# Antibody mutations against a clan AA aspartic protease

The target is a clan AA aspartic protease from unclassified Deltaproteobacteria, or possibly one domain of it. The site spans several strands, a loop and neighbouring helices, mixing hydrophobic patches with mostly acidic charges.

Target sequence: MVEMDGYVDRSTLTPFVRLKLISAMDEEIELSAIIDTGYNGEVILSENKIQEMGLEFLGTIDTELADGKIVELDLFRGRIKWFGRIQEVAVGASRSEDTLLGTLLLADCELDINFKDGWAKIEQLVSKT

Starting antibody Fv, numbered sequentially along each chain: VH: EVKLVESGGGLVQPGGSLRLSCATSGFTSKSYVEAWVRQPPGKALEWLAFILSVGRLVTTDYSASVKGRFTISRDNSQSILYLQMNTLRAEDSATYYCARRGLLGPLLEYWGQGTLVTVSA VL: QVLMTQTPLSLPVSLGDQASISCRSSQSLQHRLGNNMLEWYLQKPGQSPKLLIYKVSNRFSGVPDRFSGSGSGTDFTLKISRVEAEDLGVYYCFQSLRRPYTFGGGTKLEIK

Structure prediction before any mutation:
Amino acid sequence: MVEMDGYVDRSTLTPFVRLKLISAMDEEIELSAIIDTGYNGEVILSENKIQEMGLEFLGTIDTELADGKIVELDLFRGRIKWFGRIQEVAVGASRSEDTLLGTLLLADCELDINFKDGWAKIEQLVSKT
Amino acid sequence: EVKLVESGGGLVQPGGSLRLSCATSGFTSKSYVEAWVRQPPGKALEWLAFILSVGRLVTTDYSASVKGRFTISRDNSQSILYLQMNTLRAEDSATYYCARRGLLGPLLEYWGQGTLVTVSA
Amino acid sequence: QVLMTQTPLSLPVSLGDQASISCRSSQSLQHRLGNNMLEWYLQKPGQSPKLLIYKVSNRFSGVPDRFSGSGSGTDFTLKISRVEAEDLGVYYCFQSLRRPYTFGGGTKLEIK
């Protein structure tokens, strides 16, 4: 079984994992990503980071805010190293400086968060029986 | 390999209803971005609707020409895209295509063969 | 709504000729952080449309290099360097930047 270790910022109670991304220039960049179970896509990056990494615009989709309001989300082509493999991902653009990891990347994973002890763990589940 | 196959076209009277199906295959799915496009005989292509389906979240949008009359939906367990067409009019007569984005490709990357809808009295 | 205007409506050619098709949009198709979102499709007689070019100039897989796209903002061009019989049909430009997404009116490439 393959695992990724994360942490909880105990002052904000925010769970994080280190996410490895690859720029359009093939440069590897590592960012702290918020583990966001409320985001149902793959990755969110700030517009500044998207521009800095030279990511390719793909188009727009609708997404639903917590209040049910539908808004447009600009998508960009990204690449990440995910459990030892490079894979392409859709990167949503945000005005926030935060990097988010969404539930679409967690679909085949078990997520354990211990807020009291300040750790997080993402385990890739290899058996689908 | 991705395949799209439309069905359910036919002759229908004005004011009637029809449901088109688009069977999709050859794709492991985490999300679905799919669309309907129509083409009246001898005329240009017209984008009609799209659906984004991610887990339990579903987002749809429509062209002004069909909003309120047509409904796009998807059965994820059967991998079938639908277009429910109500209150049909003569100007809705066209070949209807379904189309799908690839993993991260262009919006209308893969197309079906089309199904003909004829609305006449 | 973004209006897409194609010219000419009909383009008669001889095999081996160069062909040029224009597409003009009523609004810029350039995303503020990136690409122009303009696609070209070919619909051969009796067939569904097929993607030729995306984001102005990128050939889709299997598209011959005699096809090229250019332009930016509101003005775009598809060129065919040497027309072959398999290239005949109707060409559509398509903008994928702003909903509702829109096609041009089509350009029929046909033999003189």

All structures and outcomes were computed, not measured, with each effect taken from a comparison of predicted interface scores. Each candidate was made from, and compared with, the parent, meaning the best design so far.

## 1. Light-chain N35Q

Light-chain N35Q, in CDR-L1, left predicted binding about unchanged, and the parent stayed. Asparagine had grazed target E56 and F57; the longer glutamine only brushed F57.

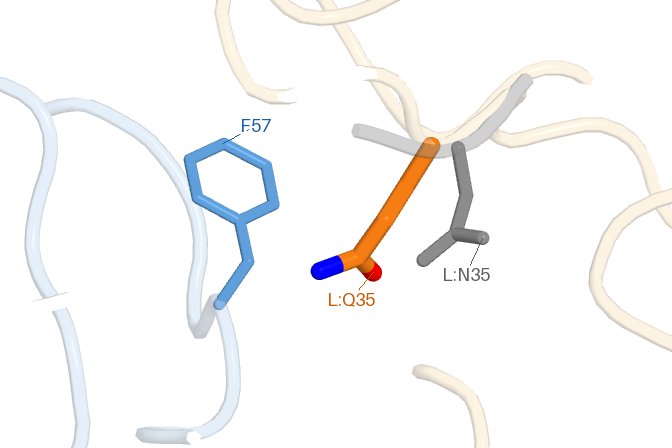
Light-chain N35Q near target F57, with the old side chain gray, the new one orange and target residues blue. Each close-up shows one of several predicted models, with close polar atoms joined by dashes; only those that persist from model to model count as bonds in the text.

## 2. Heavy-chain L57Q and L104F, light-chain N35Q

Heavy-chain L57Q and L104F with light-chain N35Q were predicted to strengthen binding, and this candidate became the parent. Light-chain Q35 now lay against target E56 and F57 and hydrogen-bonded to the backbone of L55 and F57. Heavy-chain Q57, in CDR-H2, remained peripheral. In CDR-H3, leucine 104 had covered target L58, R77 and E88–A90, whereas phenylalanine kept only R77. The new hydrogen bonds may have helped, but N35Q alone had been neutral, so no single mutation earned the credit.

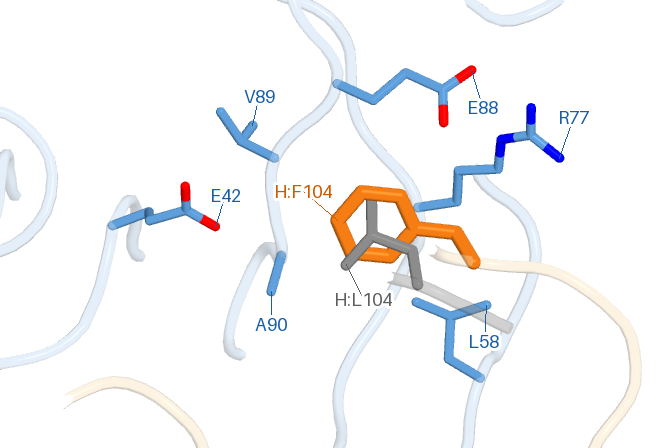
Heavy-chain L104F with target L58, R77, E88, V89 and A90.

## 3. Heavy-chain G55K and R101Y, light-chain H31A and R99K

With heavy-chain G55K and R101Y and light-chain H31A and R99K, the candidate was far inferior by the score. It could not be placed reliably on the target, so its contacts were unknown. In the parent, light-chain H31 (CDR-L1) had hydrogen-bonded to target D74, and light-chain R99 (CDR-L3) had paired with target D62 and E72. Alanine cannot make that hydrogen bond, and lysine bridges carboxylates less readily than arginine, so either may have contributed.

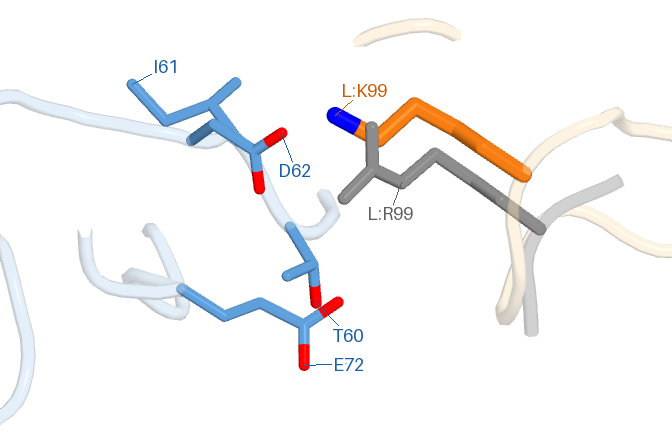
Light-chain R99K with target T60, I61, D62 and E72.

## 4. Heavy-chain R101D

Heavy-chain R101D, in CDR-H3, was predicted to bind better and was carried forward. Arginine had hydrogen-bonded to the backbone of target L58; aspartate instead formed a salt bridge with target R77, plausibly an advantage in this pose. Heavy-chain G102 also gained a backbone hydrogen bond to R77, while heavy-chain F104 left it.

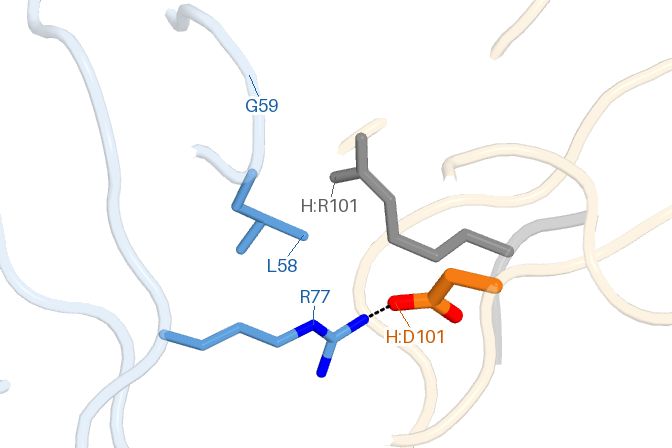
Heavy-chain R101D with target L58, G59 and R77.

## 5. Heavy-chain L52R and D101R, light-chain S96N and Y101R

Heavy-chain L52R and D101R plus light-chain S96N and Y101R gave what was expected to be a much weaker binder. The pose shifted and the salt bridge to target R77 vanished. In CDR-H2, arginine 52 kept leucine's contact with target I61 but lost G59; a charge may suit that hydrophobic neighbour poorly. The CDR-L3 positions were marginal before and after.

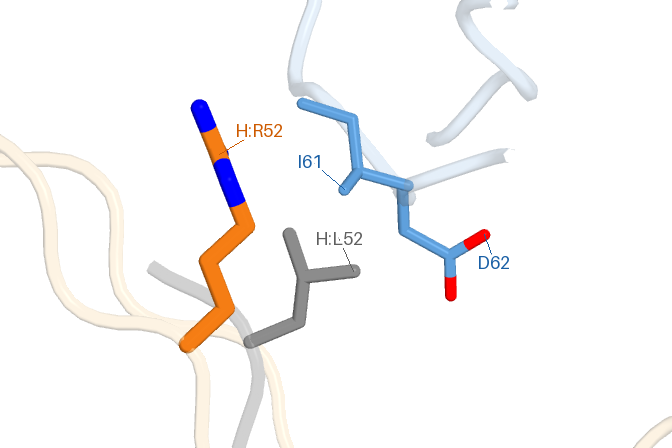
Heavy-chain L52R with target I61 and D62.

## 6. Heavy-chain L52K, Q57G and G102D, light-chain M37E

Combining heavy-chain L52K, Q57G and G102D with light-chain M37E was predicted to weaken binding. The pose moved. Heavy-chain G57 lost glutamine's contacts with target I61 and T63, and heavy-chain D102 lost glycine's bond to target R77. Heavy-chain K52 and light-chain E37 (CDR-L1) put charges against target I61 and F57 respectively, a possible cost that could not be separated from the others.

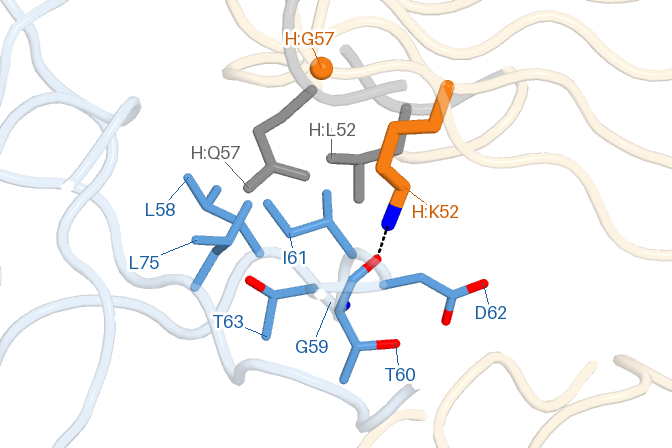
Heavy-chain L52K and Q57G with target L58 through T63 and L75.

## 7. Light-chain L97M

Light-chain L97M, in CDR-L3, was level with the parent by the score and was not kept. Methionine sat more fully against target F57, but light-chain R99 lost its hydrogen bond to the target T60 backbone, perhaps cancelling the gain.

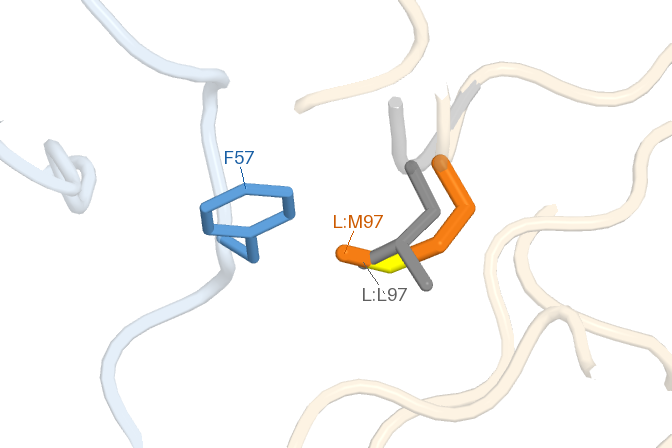
Light-chain L97M beside target F57.

## 8. Heavy-chain Q57M, light-chain H31T, L97Q and R99Y

The candidate carrying heavy-chain Q57M and light-chain H31T, L97Q and R99Y was predicted to bind worse. Heavy-chain M57 extended its reach to target Y39 and L73, and light-chain Q97 stayed marginal. However, light-chain T31 lost the hydrogen bond to target D74, and light-chain Y99 lost the salt bridges to D62 and E72. Leaving those acids without these partners probably outweighed the added packing.

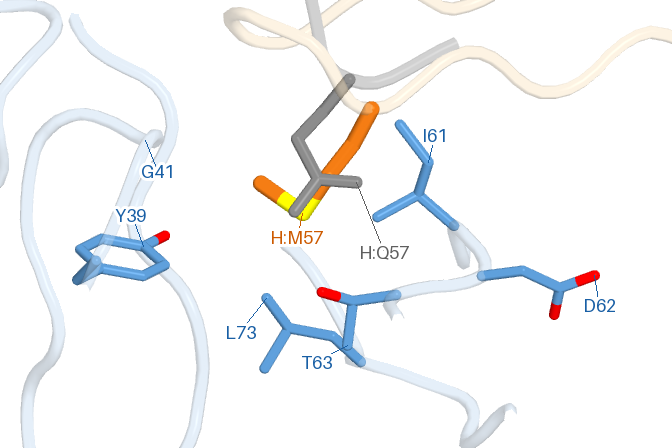
Heavy-chain Q57M with target Y39, I61, T63 and L73.

## 9. Heavy-chain L52P

On its own, heavy-chain L52P was inferior by the score. Proline still met target I61 but not G59, and the pose shifted. Its short, rigid ring may have reshaped CDR-H2.

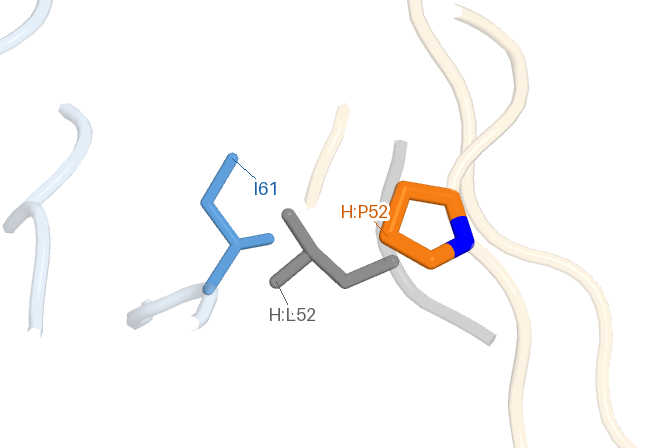
Heavy-chain L52P beside target I61.

## 10. Heavy-chain G102D

Heavy-chain G102D alone yielded a design expected to be a stronger binder, the new parent. Aspartate made no lasting target contact and gave up glycine's backbone bond to target R77, so the benefit was probably indirect. Heavy-chain K30 and Y32 lost their bonds to target E42, while heavy-chain L103 settled against target L58 and heavy-chain F104 now covered L58, R77 and E88–A90. This mutation had also been in candidate 6, showing how a group can mask a useful change.

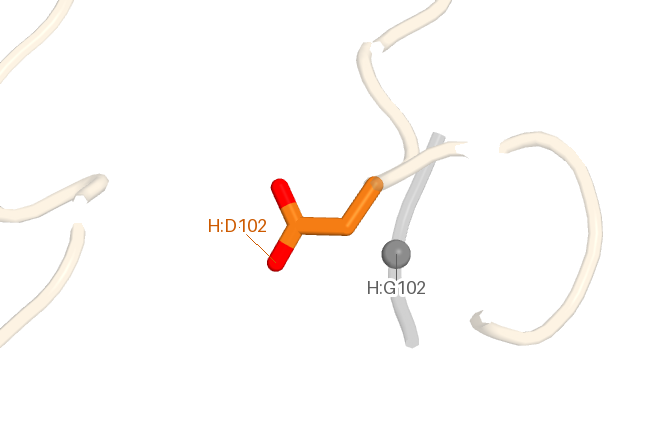
Heavy-chain G102D, with no target residue near enough to draw.

## 11. Heavy-chain D101R

Reverting with heavy-chain D101R made no appreciable difference to predicted binding, so the parent stood. Neither residue held a target contact here. The aspartate's earlier advantage apparently depended on a salt bridge that this parent no longer made.

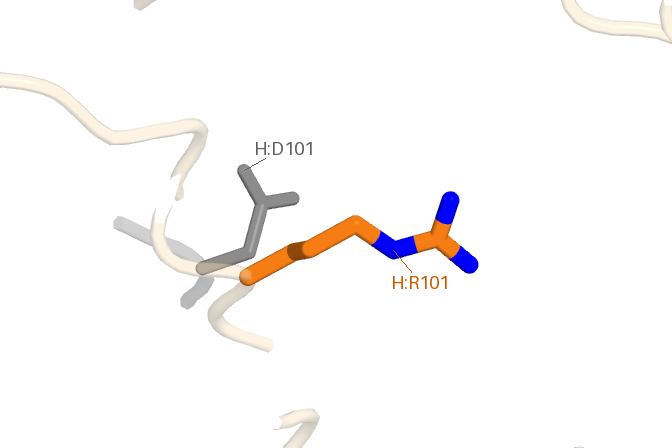
Heavy-chain D101R, with no target residue in drawing range.

## 12. Heavy-chain Q57M, L103P and F104P, light-chain R32G

Together, heavy-chain Q57M, L103P and F104P and light-chain R32G were predicted to weaken binding. In a shifted pose, heavy-chain M57 reached target L75 and A90, but heavy-chain P103 left target L58 for R77, and heavy-chain P104 lost phenylalanine's whole patch. Proline also lacks a backbone NH to donate. In CDR-L1, glycine 32 replaced salt bridges to target E47 and D74 with a backbone bond to D74. Either loop could have caused the decline.

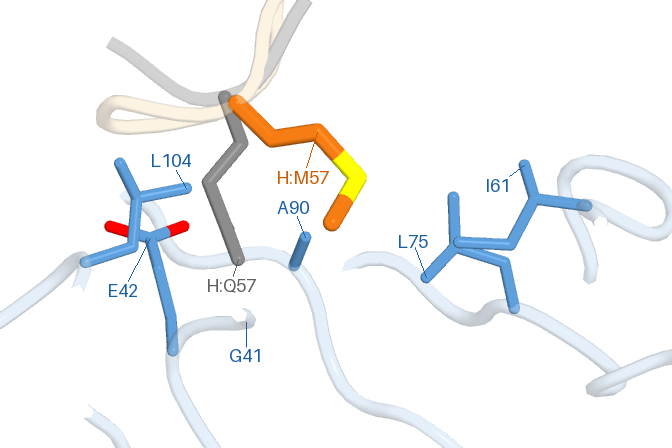
Heavy-chain Q57M with target I61, L75 and A90.

## 13. Heavy-chain K30S

Heavy-chain K30S, in CDR-H1, was predicted to bind about as well as the parent and was set aside. Neither lysine nor serine engaged the target in this pose.

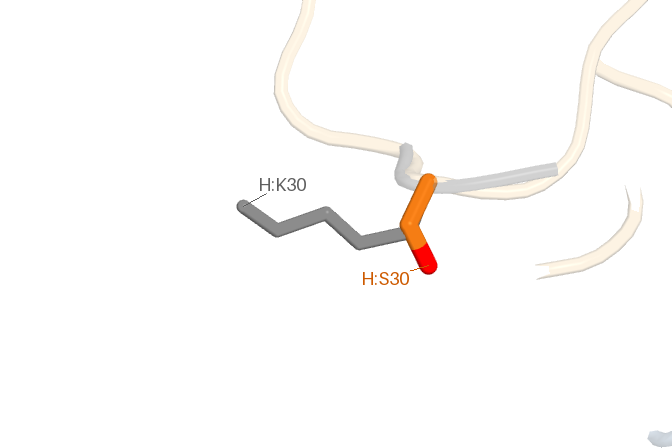
Heavy-chain K30S, with no target residue close enough to show.

## 14. Heavy-chain K30S, L52M, D101R and L107G

Heavy-chain K30S, L52M, D101R and L107G together were superior by the score, and all were carried forward. M52 kept a hydrophobic contact with target I61, R101 regained its hydrogen bond to the target L58 backbone, and heavy-chain V54 met target L75. Heavy-chain positions 30 and 107 (CDR-H3) stayed off the interface. K30S and D101R had each been neutral alone, pointing to L52M, L107G or the combination.

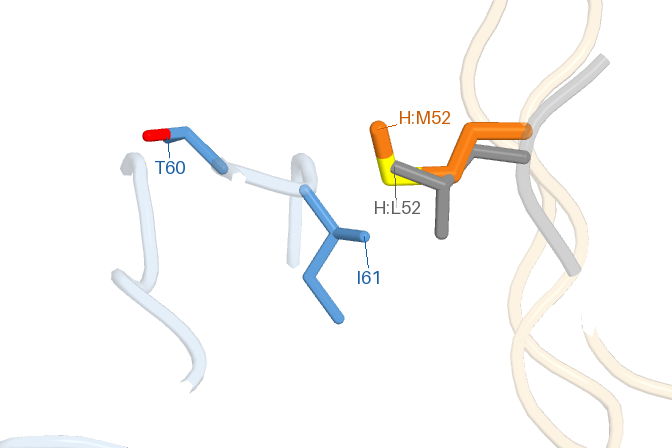
Heavy-chain L52M with target T60 and I61.

## 15. Heavy-chain G55K

Adding heavy-chain G55K, in CDR-H2, left the expected binding strength much the same, and the parent remained. Where glycine had only skimmed target L104, lysine lay against it and formed a salt bridge with target E42. Heavy-chain V54 lost target L75, which may have offset this.

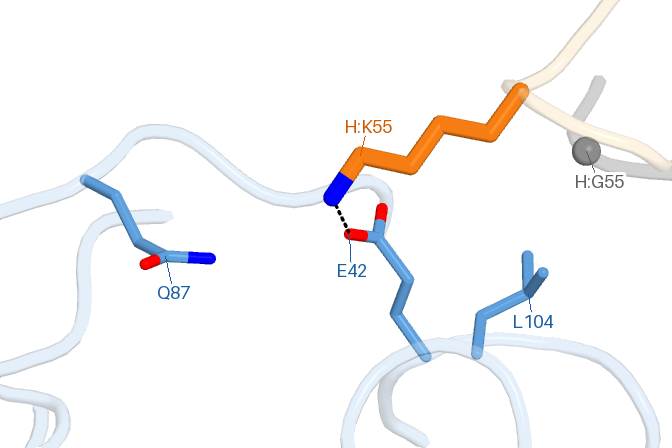
Heavy-chain G55K with target E42, Q87 and L104.

## 16. Heavy-chain Q57F and F104R, light-chain L33Y and Q35R

Heavy-chain Q57F and F104R with light-chain L33Y and Q35R were predicted to bind far worse. Heavy-chain F57 and light-chain Y33 (CDR-L1) both widened their contacts. Heavy-chain R104 gained salt bridges to target E42 and E88 but lost L58 and A90. Light-chain R35 lost glutamine's hold on target L55–F57, and light-chain H31 and K55 lost their hydrogen bonds to target D74 and F57. The new contacts apparently could not replace the old ones.

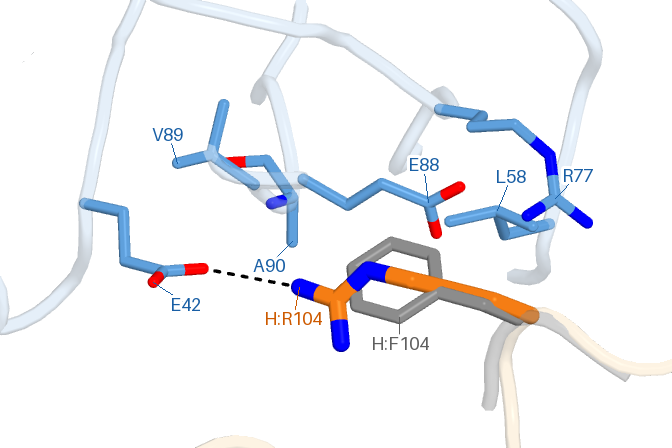
Heavy-chain F104R with target E42, L58, R77, E88, V89 and A90.

## 17. Heavy-chain L103K

The single CDR-H3 mutation heavy-chain L103K was predicted to weaken binding greatly. Leucine had rested against target L58, while lysine only grazed E42, L58 and E88. It probably traded hydrophobic contact for a charge that found no firm partner.

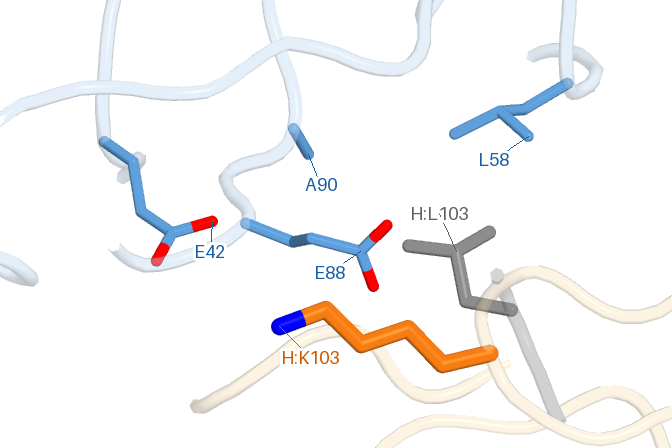
Heavy-chain L103K with target E42, L58, E88 and A90.

## What the predictions favor

Candidate 14 was the best overall, predicted to bind far better than the start, with a confidently modelled interface. It carried heavy-chain K30S, L52M, L57Q, G102D, L104F and L107G and light-chain N35Q.

Final sequences: VH: EVKLVESGGGLVQPGGSLRLSCATSGFTSSSYVEAWVRQPPGKALEWLAFIMSVGRQVTTDYSASVKGRFTISRDNSQSILYLQMNTLRAEDSATYYCARRDLFGPGLEYWGQGTLVTVSA VL: QVLMTQTPLSLPVSLGDQASISCRSSQSLQHRLGQNMLEWYLQKPGQSPKLLIYKVSNRFSGVPDRFSGSGSGTDFTLKISRVEAEDLGVYYCFQSLRRPYTFGGGTKLEIK

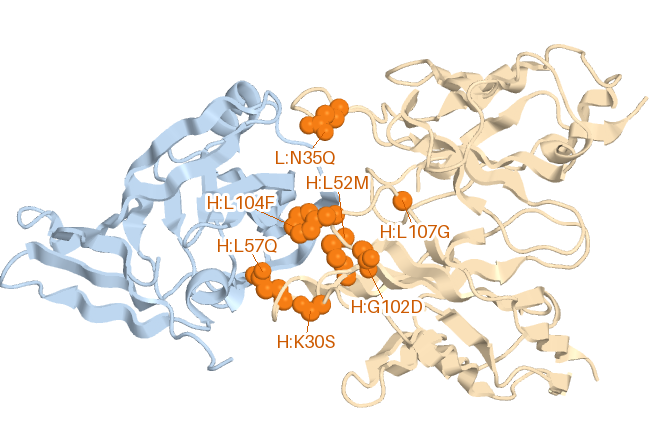
The final complex, target pale blue and binder pale orange, with side chains that differ from the start as orange spheres.

The predictions favored hydrophobic side chains at the heavy-chain contacts: leucine 103 on target L58, phenylalanine 104 across L58, R77 and E88–A90, and methionine or leucine 52 on I61. Aspartate at heavy-chain 102 helped without a steady contact, whereas the preference at 101 depended on context.

On the light chain, they favored polar partners for the target's acids: H31 for D74, R32 for E47 and D74, K55 for E56, and R99 for D62 and E72. Q35 bonded to the target loop's backbone, while M37 and L97 covered target F57. Support for the light-chain pairings came from the modelled contacts and grouped mutations, so their individual worth remained uncertain.

The clearest changes to avoid were lysine at heavy-chain 103 and proline at heavy-chain 52. Candidates that placed charges on the hydrophobic patches or removed the light chain's acid partners also fared worse, and extra contacts alone did not ensure better predicted binding.